# Designing a minibinder against Tse2

The target was Tse2, a bacterial protein containing an ADP-ribosyltransferase toxin domain. Its binding site was a surface of strands and loops, with aromatic and aliphatic side chains set among charged ones.

Target sequence: MPKTTSELFRRGNASGPRMDQVRIGKDIDVYRINGIEWVAARSGGVSTFSVQGPGRNWWSLPAGSDYPDDLAILNDHGNHFNWEPNVDMTLADFLFLLANIEKDFRKVS

Starting minibinder, 65 residues: QEPNYTAEQEAELERLEAQLAQLRAQAERVQPSDHGQFAAVFRDVHRATRRLRYEMGLDADDENQ

In silico complex, binder last:
Amino acid sequence: MPKTTSELFRRGNASGPRMDQVRIGKDIDVYRINGIEWVAARSGGVSTFSVQGPGRNWWSLPAGSDYPDDLAILNDHGNHFNWEPNVDMTLADFLFLLANIEKDFRKVS
Amino acid sequence: QEPNYTAEQEAELERLEAQLAQLRAQAERVQPSDHGQFAAVFRDVHRATRRLRYEMGLDADDENQ
């Protein structure tokens, strides 16, 4: 089970880090095969940051947190850590994996 | 401001986005045995698009920033 190497932060709302808030066509893109939407591995994903930003509704995932190896965390620039599919998967599967990770975040502002 | 990017970057972004649109249109015809190859091409074009948008400053308003 891979583990996070630093504390990761995401701004959400009062209820959660909103890992399901992705912009189709910008953050991820989907392609459809036989009526099913897919996300290509390592093509994009959901943003987290190694530093907390200003304002309220920041959520934190502790360093050393377990995550499934079906997800990849890519430090693609600066303090930005993107959570992406590590294998091609359906959009539904990707969102399910993110929803499970979402449960481990704790509100810090 | 005004975007801090060049006409060449804008033209390349348009080309990449058109390429993604063509790939999405082709996806329904992809045979199951070719799915991995299709996904690899799709990934490469989408990563290039995201990288270029970042370099152009177009996605500075991420929901976490």

All structures and outcomes came from computed models of the complex and assessments of their interfaces, with nothing measured.

In the starting model, the binder's two helices lay against the target around D29, Y31, I33 and the A41–G44 loop, while its C-terminal tail reached target R10, R11 and R23. Each trial changed the binder and was compared with the parent sequence, meaning the best design up to that point.

## The helical face and the tail

Trial 1, R43L/E63Y, came out far behind in the prediction. Binder R43 in helix 2 had rested against target A41, R42 and S43, and E63 in the tail had formed a salt bridge with target R10. The variant could not be placed reliably on the target. Both changes replaced a charge with a more hydrophobic group, and either could have been responsible.

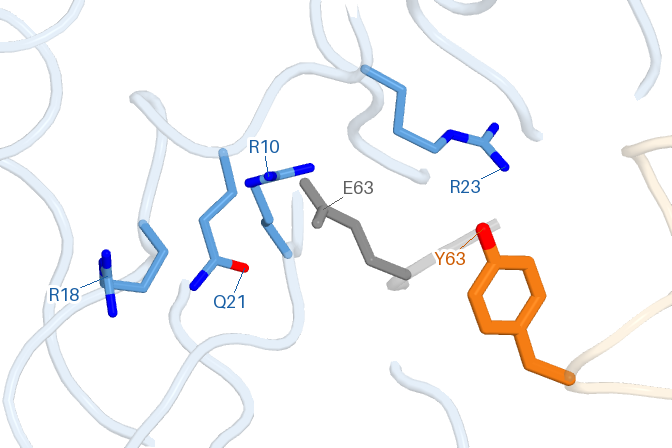
E63Y, with the variant laid onto the parent's pose, showing the old side chain in gray, the new one in orange and target R10, R18, Q21 and R23 in blue. Only one of the repeated predictions is pictured each time, with dashes for its possible hydrogen bonds; the discussion ignores those that don't recur across predictions.

In trial 2, R24V also finished far behind in the prediction. The helix 1 arginine had paired with target D29, whereas valine only grazed target V30. Binder H46 gained a hydrogen bond to target D29, but binder R47 lost target S43 and E84, and binder R50 lost target G44. A long, positive side chain at position 24 probably helped seat both helices.

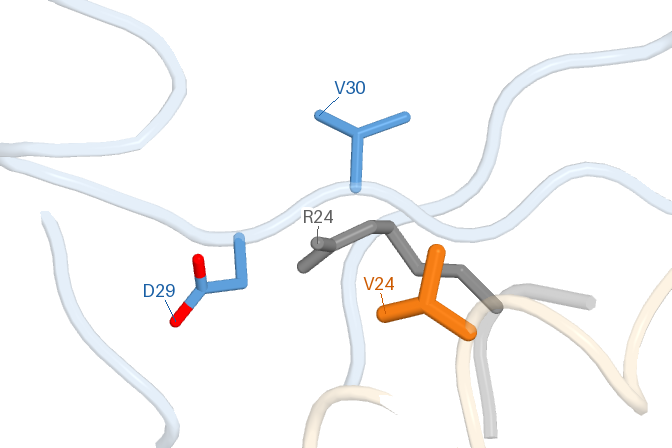
R24V beside target D29 and V30.

Trial 3 made D61E and came out about level with the parent sequence. The tail aspartate had only brushed target R23, and glutamate found no steady partner. Lengthening the side chain while keeping its charge apparently mattered little at such a peripheral position, and the change was not kept.

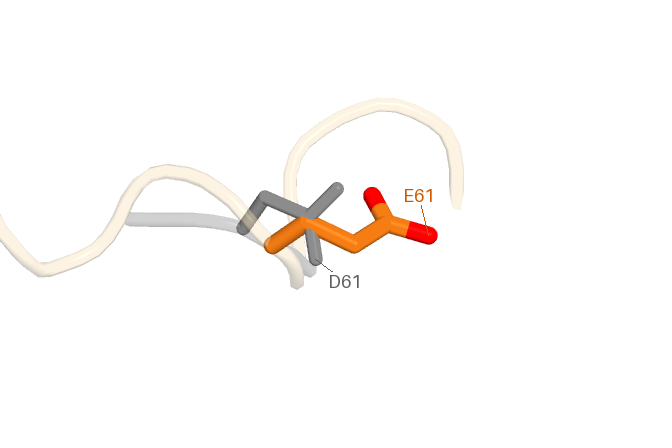
D61E, with no target residue close enough to be drawn.

With H35I, trial 4 fell far behind in the prediction. In helix 2, H35 had hydrogen-bonded to target Y31 and nestled among target Y31, I33 and W38. The isoleucine variant had no dependable binding mode. A branched aliphatic side chain offers neither a flat ring nor a hydrogen-bonding group, and this patch may have needed both.

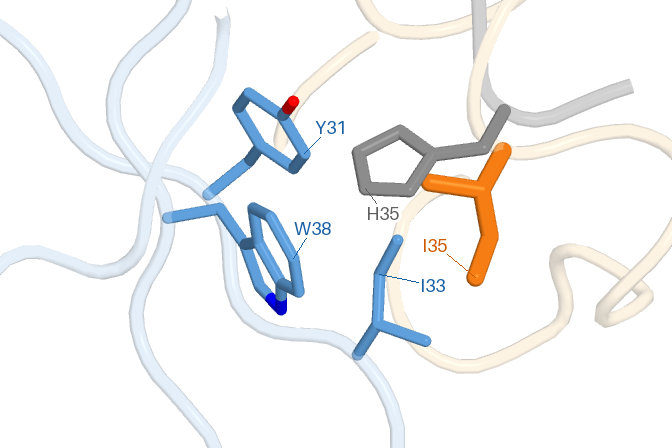
H35I among target Y31, I33 and W38.

With N64P, trial 5 came out ahead in the prediction. The tail asparagine had touched target R11 and hydrogen-bonded to its backbone. Proline lay on a different patch, formed by target F49, V51 and W58, and binder D59 gained a salt bridge to target K26. Proline's nonpolar ring often sits well against aromatic rings, and its restricted backbone may also have steadied the tail. This variant became the parent sequence.

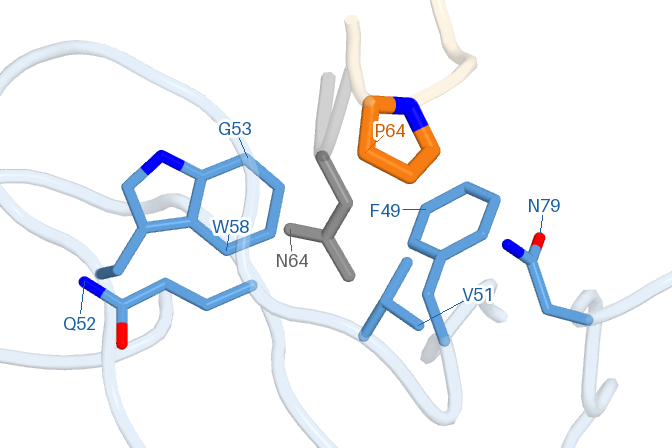
N64P, with the old binder laid onto the new pose, near target F49, V51, Q52, G53, W58 and N79.

## The target's Y31–I33 strand and neighbouring loops

Trial 6 combined A27W/G36Y, which the prediction put far behind the new parent sequence. Binder A27 in helix 1 had sat against target Y31, while G36 in helix 2 had only skimmed target D88. No trustworthy pose emerged afterwards. Large aromatic groups in place of such small residues plausibly crowded the interface, although their effects were not separated.

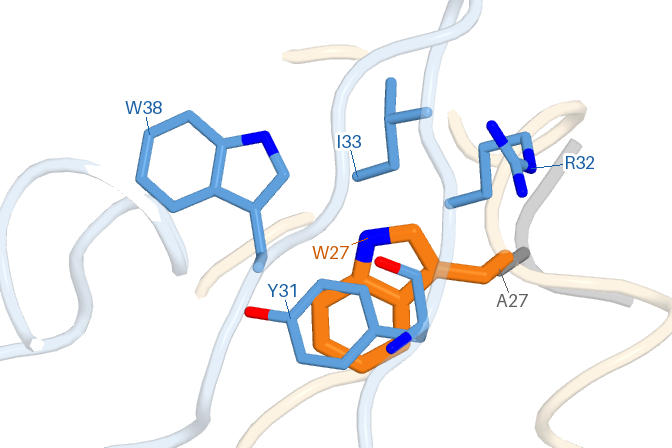
A27W, with the variant laid onto the parent's pose, near target Y31, R32, I33 and W38.

E28M, in trial 7, came out behind in the prediction. The helix 1 glutamate had lain along target R32, and methionine hardly reached it. A hydrogen bond gained between binder Y54 and target H77 did not compensate. An acidic side chain probably suited the neighbouring arginine better than a neutral one, even without a salt bridge in the parent's model.

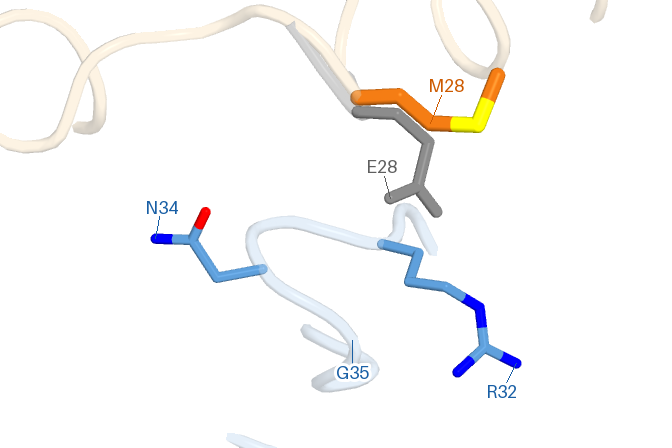
E28M near target R32, N34 and G35.

For trial 8, R43H/D62Y, the predicted result was far behind the parent sequence. Binder R43 had leaned on target R42 and S43, and tail residue D62 had formed a salt bridge with target R23. The variant's placement was too uncertain to show new contacts. Both replacements of R43 had now accompanied large setbacks, suggesting a role for its reach or charge, but each had come with a tail change.

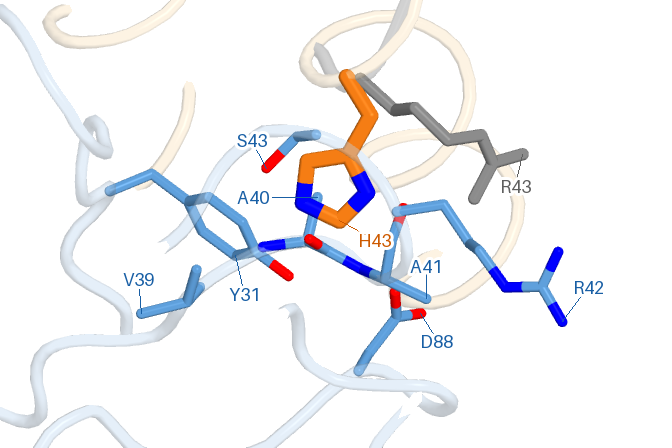
R43H, with the variant laid onto the parent's pose, near target Y31, the V39–S43 stretch and D88.

Trial 9, Y54H/Q65T, ended roughly even in the prediction. In helix 2, histidine met target H77 as tyrosine had, so either ring seemed adequate. The binder's terminal glutamine had lightly touched target G53 and P54, and threonine retained only the faint P54 contact. The salt bridge from binder D59 to target K26 disappeared without evident cost. Neither change was carried forward.

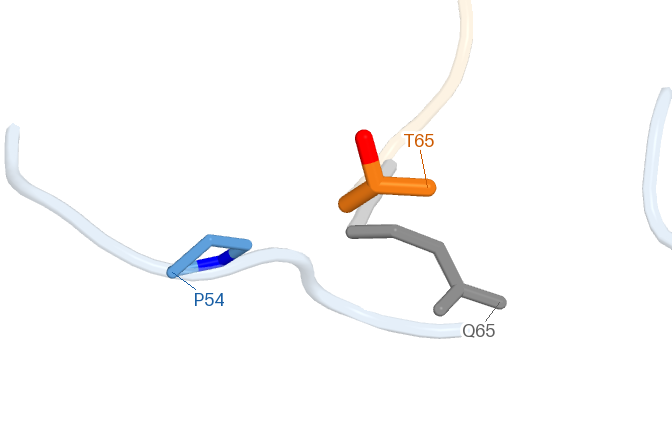
Q65T beside target P54.

The prediction for trial 10, A27S/E63M, was likewise about level. Serine kept alanine's contact with target Y31 and added a hydrogen bond to the backbone of target R32. Binder E63 lay against target F49 in this parent, and methionine did the same. Elsewhere, binder R47 lost its hydrogen bond to the target R42 backbone and P64 lost target V51. Gains and losses may have cancelled, and the parent sequence stayed.

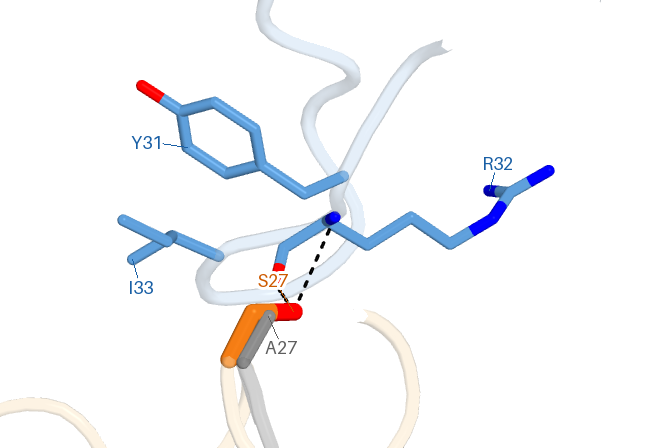
A27S beside target Y31, R32 and I33.

## The helices and the target's polar loops

Trial 11 introduced A27K/R50K and landed far behind in the prediction. Binder A27 had fitted against target Y31, while R50 in helix 2 had touched target G44 and formed salt bridges with target D76 and E84. The variant did not settle into a credible pose. Lysine may have been too long for position 27, or a poor substitute for arginine's broad hydrogen-bonding group at position 50.

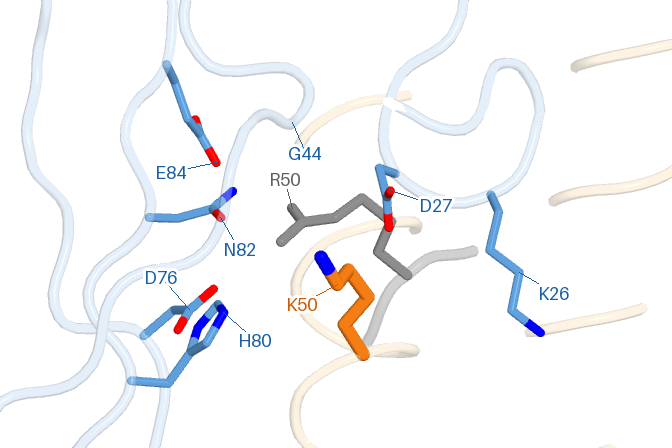
R50K among target K26, D27, G44, D76, H80, N82 and E84.

R47K/E63M left trial 12 behind in the prediction. In helix 2, lysine still lay against target R42 and S43 but lacked arginine's hydrogen bond to the R42 backbone. Methionine preserved the tail's contact with target F49. Binder H46 gained packing against target S43, while binder D59 lost target K26 and P64 lost target V51. Since E63M had been tolerated in trial 10, R47K was the likelier cause, though it was never tested alone.

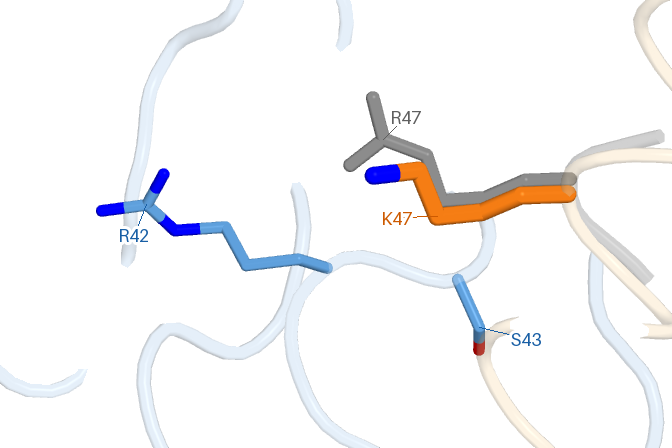
R47K beside target R42 and S43.

In trial 13, V30L came out about even with the parent sequence. In the loop between the binder's helices, valine had scarcely reached target I33, and the longer leucine packed against it. Binder R24 also gained contact with target Y31, while P64 lost target V51. The closer local fit brought no clear predicted benefit, and the parent sequence was unchanged.

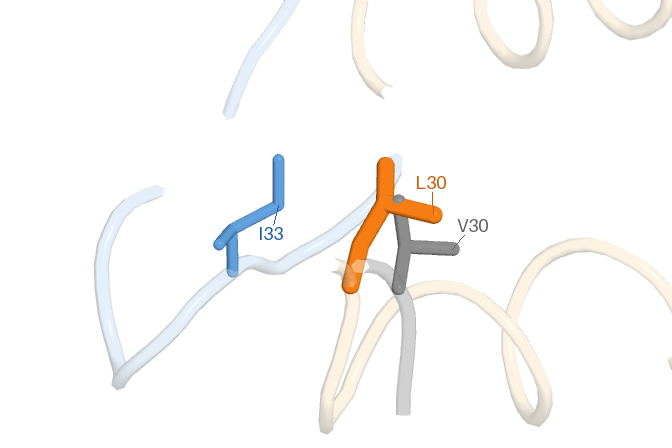
V30L beside target I33.

Trial 14, R24Q/A27P, trailed far behind in the prediction. These helix 1 positions had supplied the salt bridge to target D29 and the close fit against target Y31, and the variant could not be positioned with confidence. Glutamine lacks arginine's charge, and proline tends to disrupt a helix, so either change could have unseated the binder.

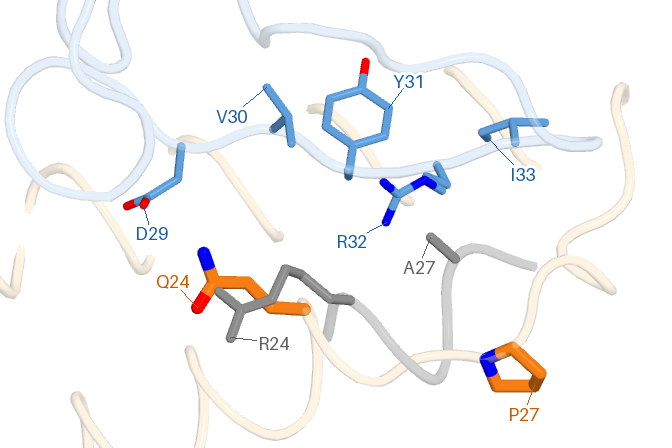
R24Q/A27P along target D29, V30, Y31, R32 and I33.

Trial 15, V30L/H46A, moved ahead in the prediction. Leucine again filled out the contact with target I33. In helix 2, H46 had pressed against target I28 and D29 and hydrogen-bonded to the backbone of target S43, whereas alanine only grazed D29 and S43. Binder R47 also lost target S43, and P64 lost target V51. Because V30L alone had been level, the gain pointed to H46A, at least alongside leucine.

Those lost contacts did not explain the improvement, but binder R50 offered a clue. Previously paired with target D76 and E84, it now formed a salt bridge with target D29 and hydrogen bonds to the target backbone at K26, D27 and S43. Removing the histidine ring may have made room for this arrangement. Both changes entered the parent sequence.

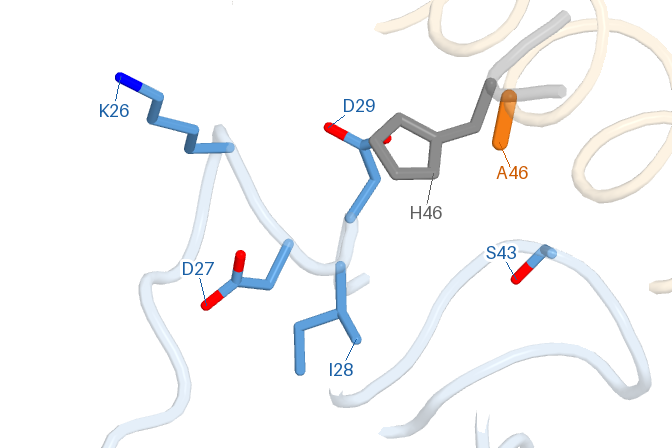
H46A near target K26, D27, I28, D29 and S43.

## Around target H77, F49 and W58

In trial 16, L30A/Y54R came out behind in the prediction. Alanine gave up leucine's contact with target I33. Arginine stayed against target H77, as tyrosine had, and added a salt bridge to target D76. Binder E28 also gained packing and a salt bridge with target R32, and R47 regained target S43. The new charge pairs may have been worth less than the lost leucine packing or tyrosine ring, but the two changes were not separated.

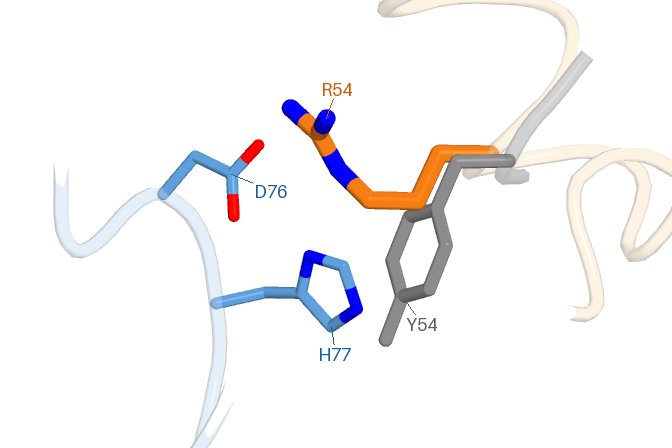
Y54R beside target D76 and H77.

E63I, in trial 17, was about level in the prediction. The tail glutamate had made only glancing contact with target F49 and H77, while isoleucine packed against F49. A nonpolar side chain was a reasonable match for that ring, but the position seemed to contribute little, and the change was not kept.

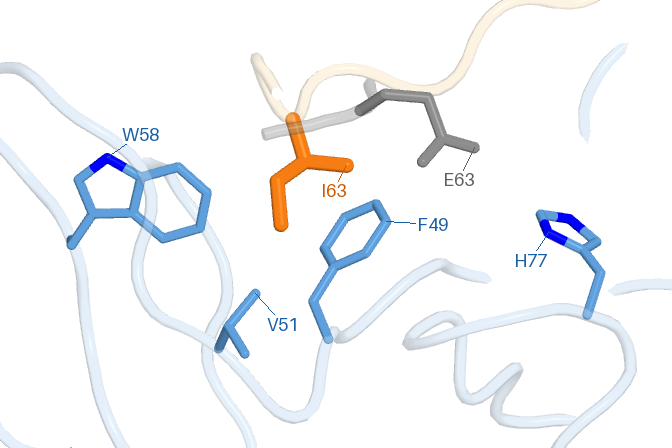
E63I near target F49, V51, W58 and H77.

Trial 18 made P64F and finished roughly even with the parent sequence. Proline had rested on target F49 and W58. Phenylalanine kept those partners and extended over target V51, Q52, G53 and P54. Its wider coverage may have been offset by the loss of proline's rigidity, and the parent sequence retained proline.

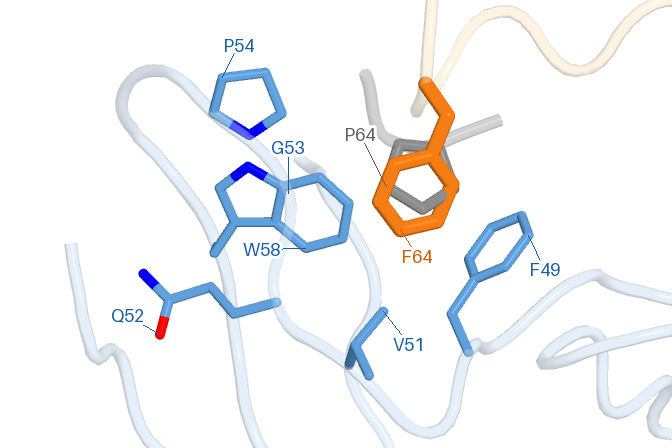
P64F among target F49, V51, Q52, G53, P54 and W58.

## The whole interface

The best design was the one from trial 15, carrying V30L/H46A/N64P. It came out far ahead of the starting design in the prediction, with a confidently modelled interface.

Final sequence: QEPNYTAEQEAELERLEAQLAQLRAQAERLQPSDHGQFAAVFRDVARATRRLRYEMGLDADDEPQ

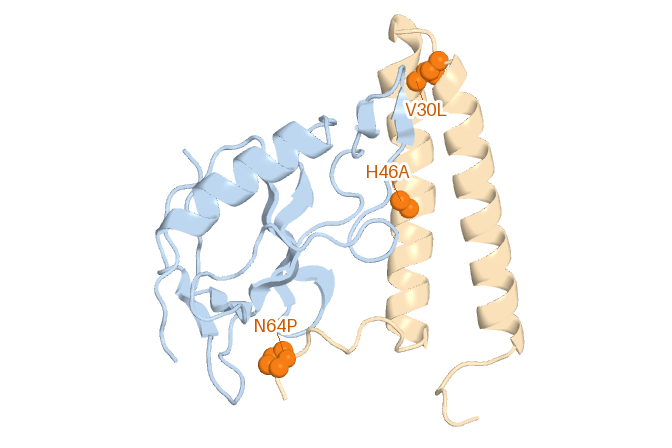
The final complex, with the target in pale blue, the binder in pale orange and the side chains of V30L/H46A/N64P as orange spheres.

The predictions favored a binder that fitted closely around target Y31 and I33. That meant a small residue at binder position 27, a hydrogen-bonding histidine ring at 35 and a leucine at 30 long enough to reach target I33, although that leucine gave no gain alone. Binder F38 and F42 also lay against target Y31 but were never varied.

Around this core, the predictions favored arginine at binder position 24 opposite target D29, and glutamate at 28 near target R32. Binder R43, R47 and R50 lined the target's polar loops and appeared worth keeping, though they were changed only in pairs with other positions. At 46, a small alanine was preferred to histidine. In the tail, a nonpolar ring at 64, either proline or phenylalanine, suited target F49 and W58, while positions 61, 63 and 65 tolerated some variation.

The changes to avoid, by these predictions, were removing the charge at binder position 24 or 28 and replacing H35 with a branched aliphatic residue. On the less direct evidence of paired changes, the same went for putting a bulky residue or proline at 27 and for giving up the helix 2 arginines at 43, 47 and 50.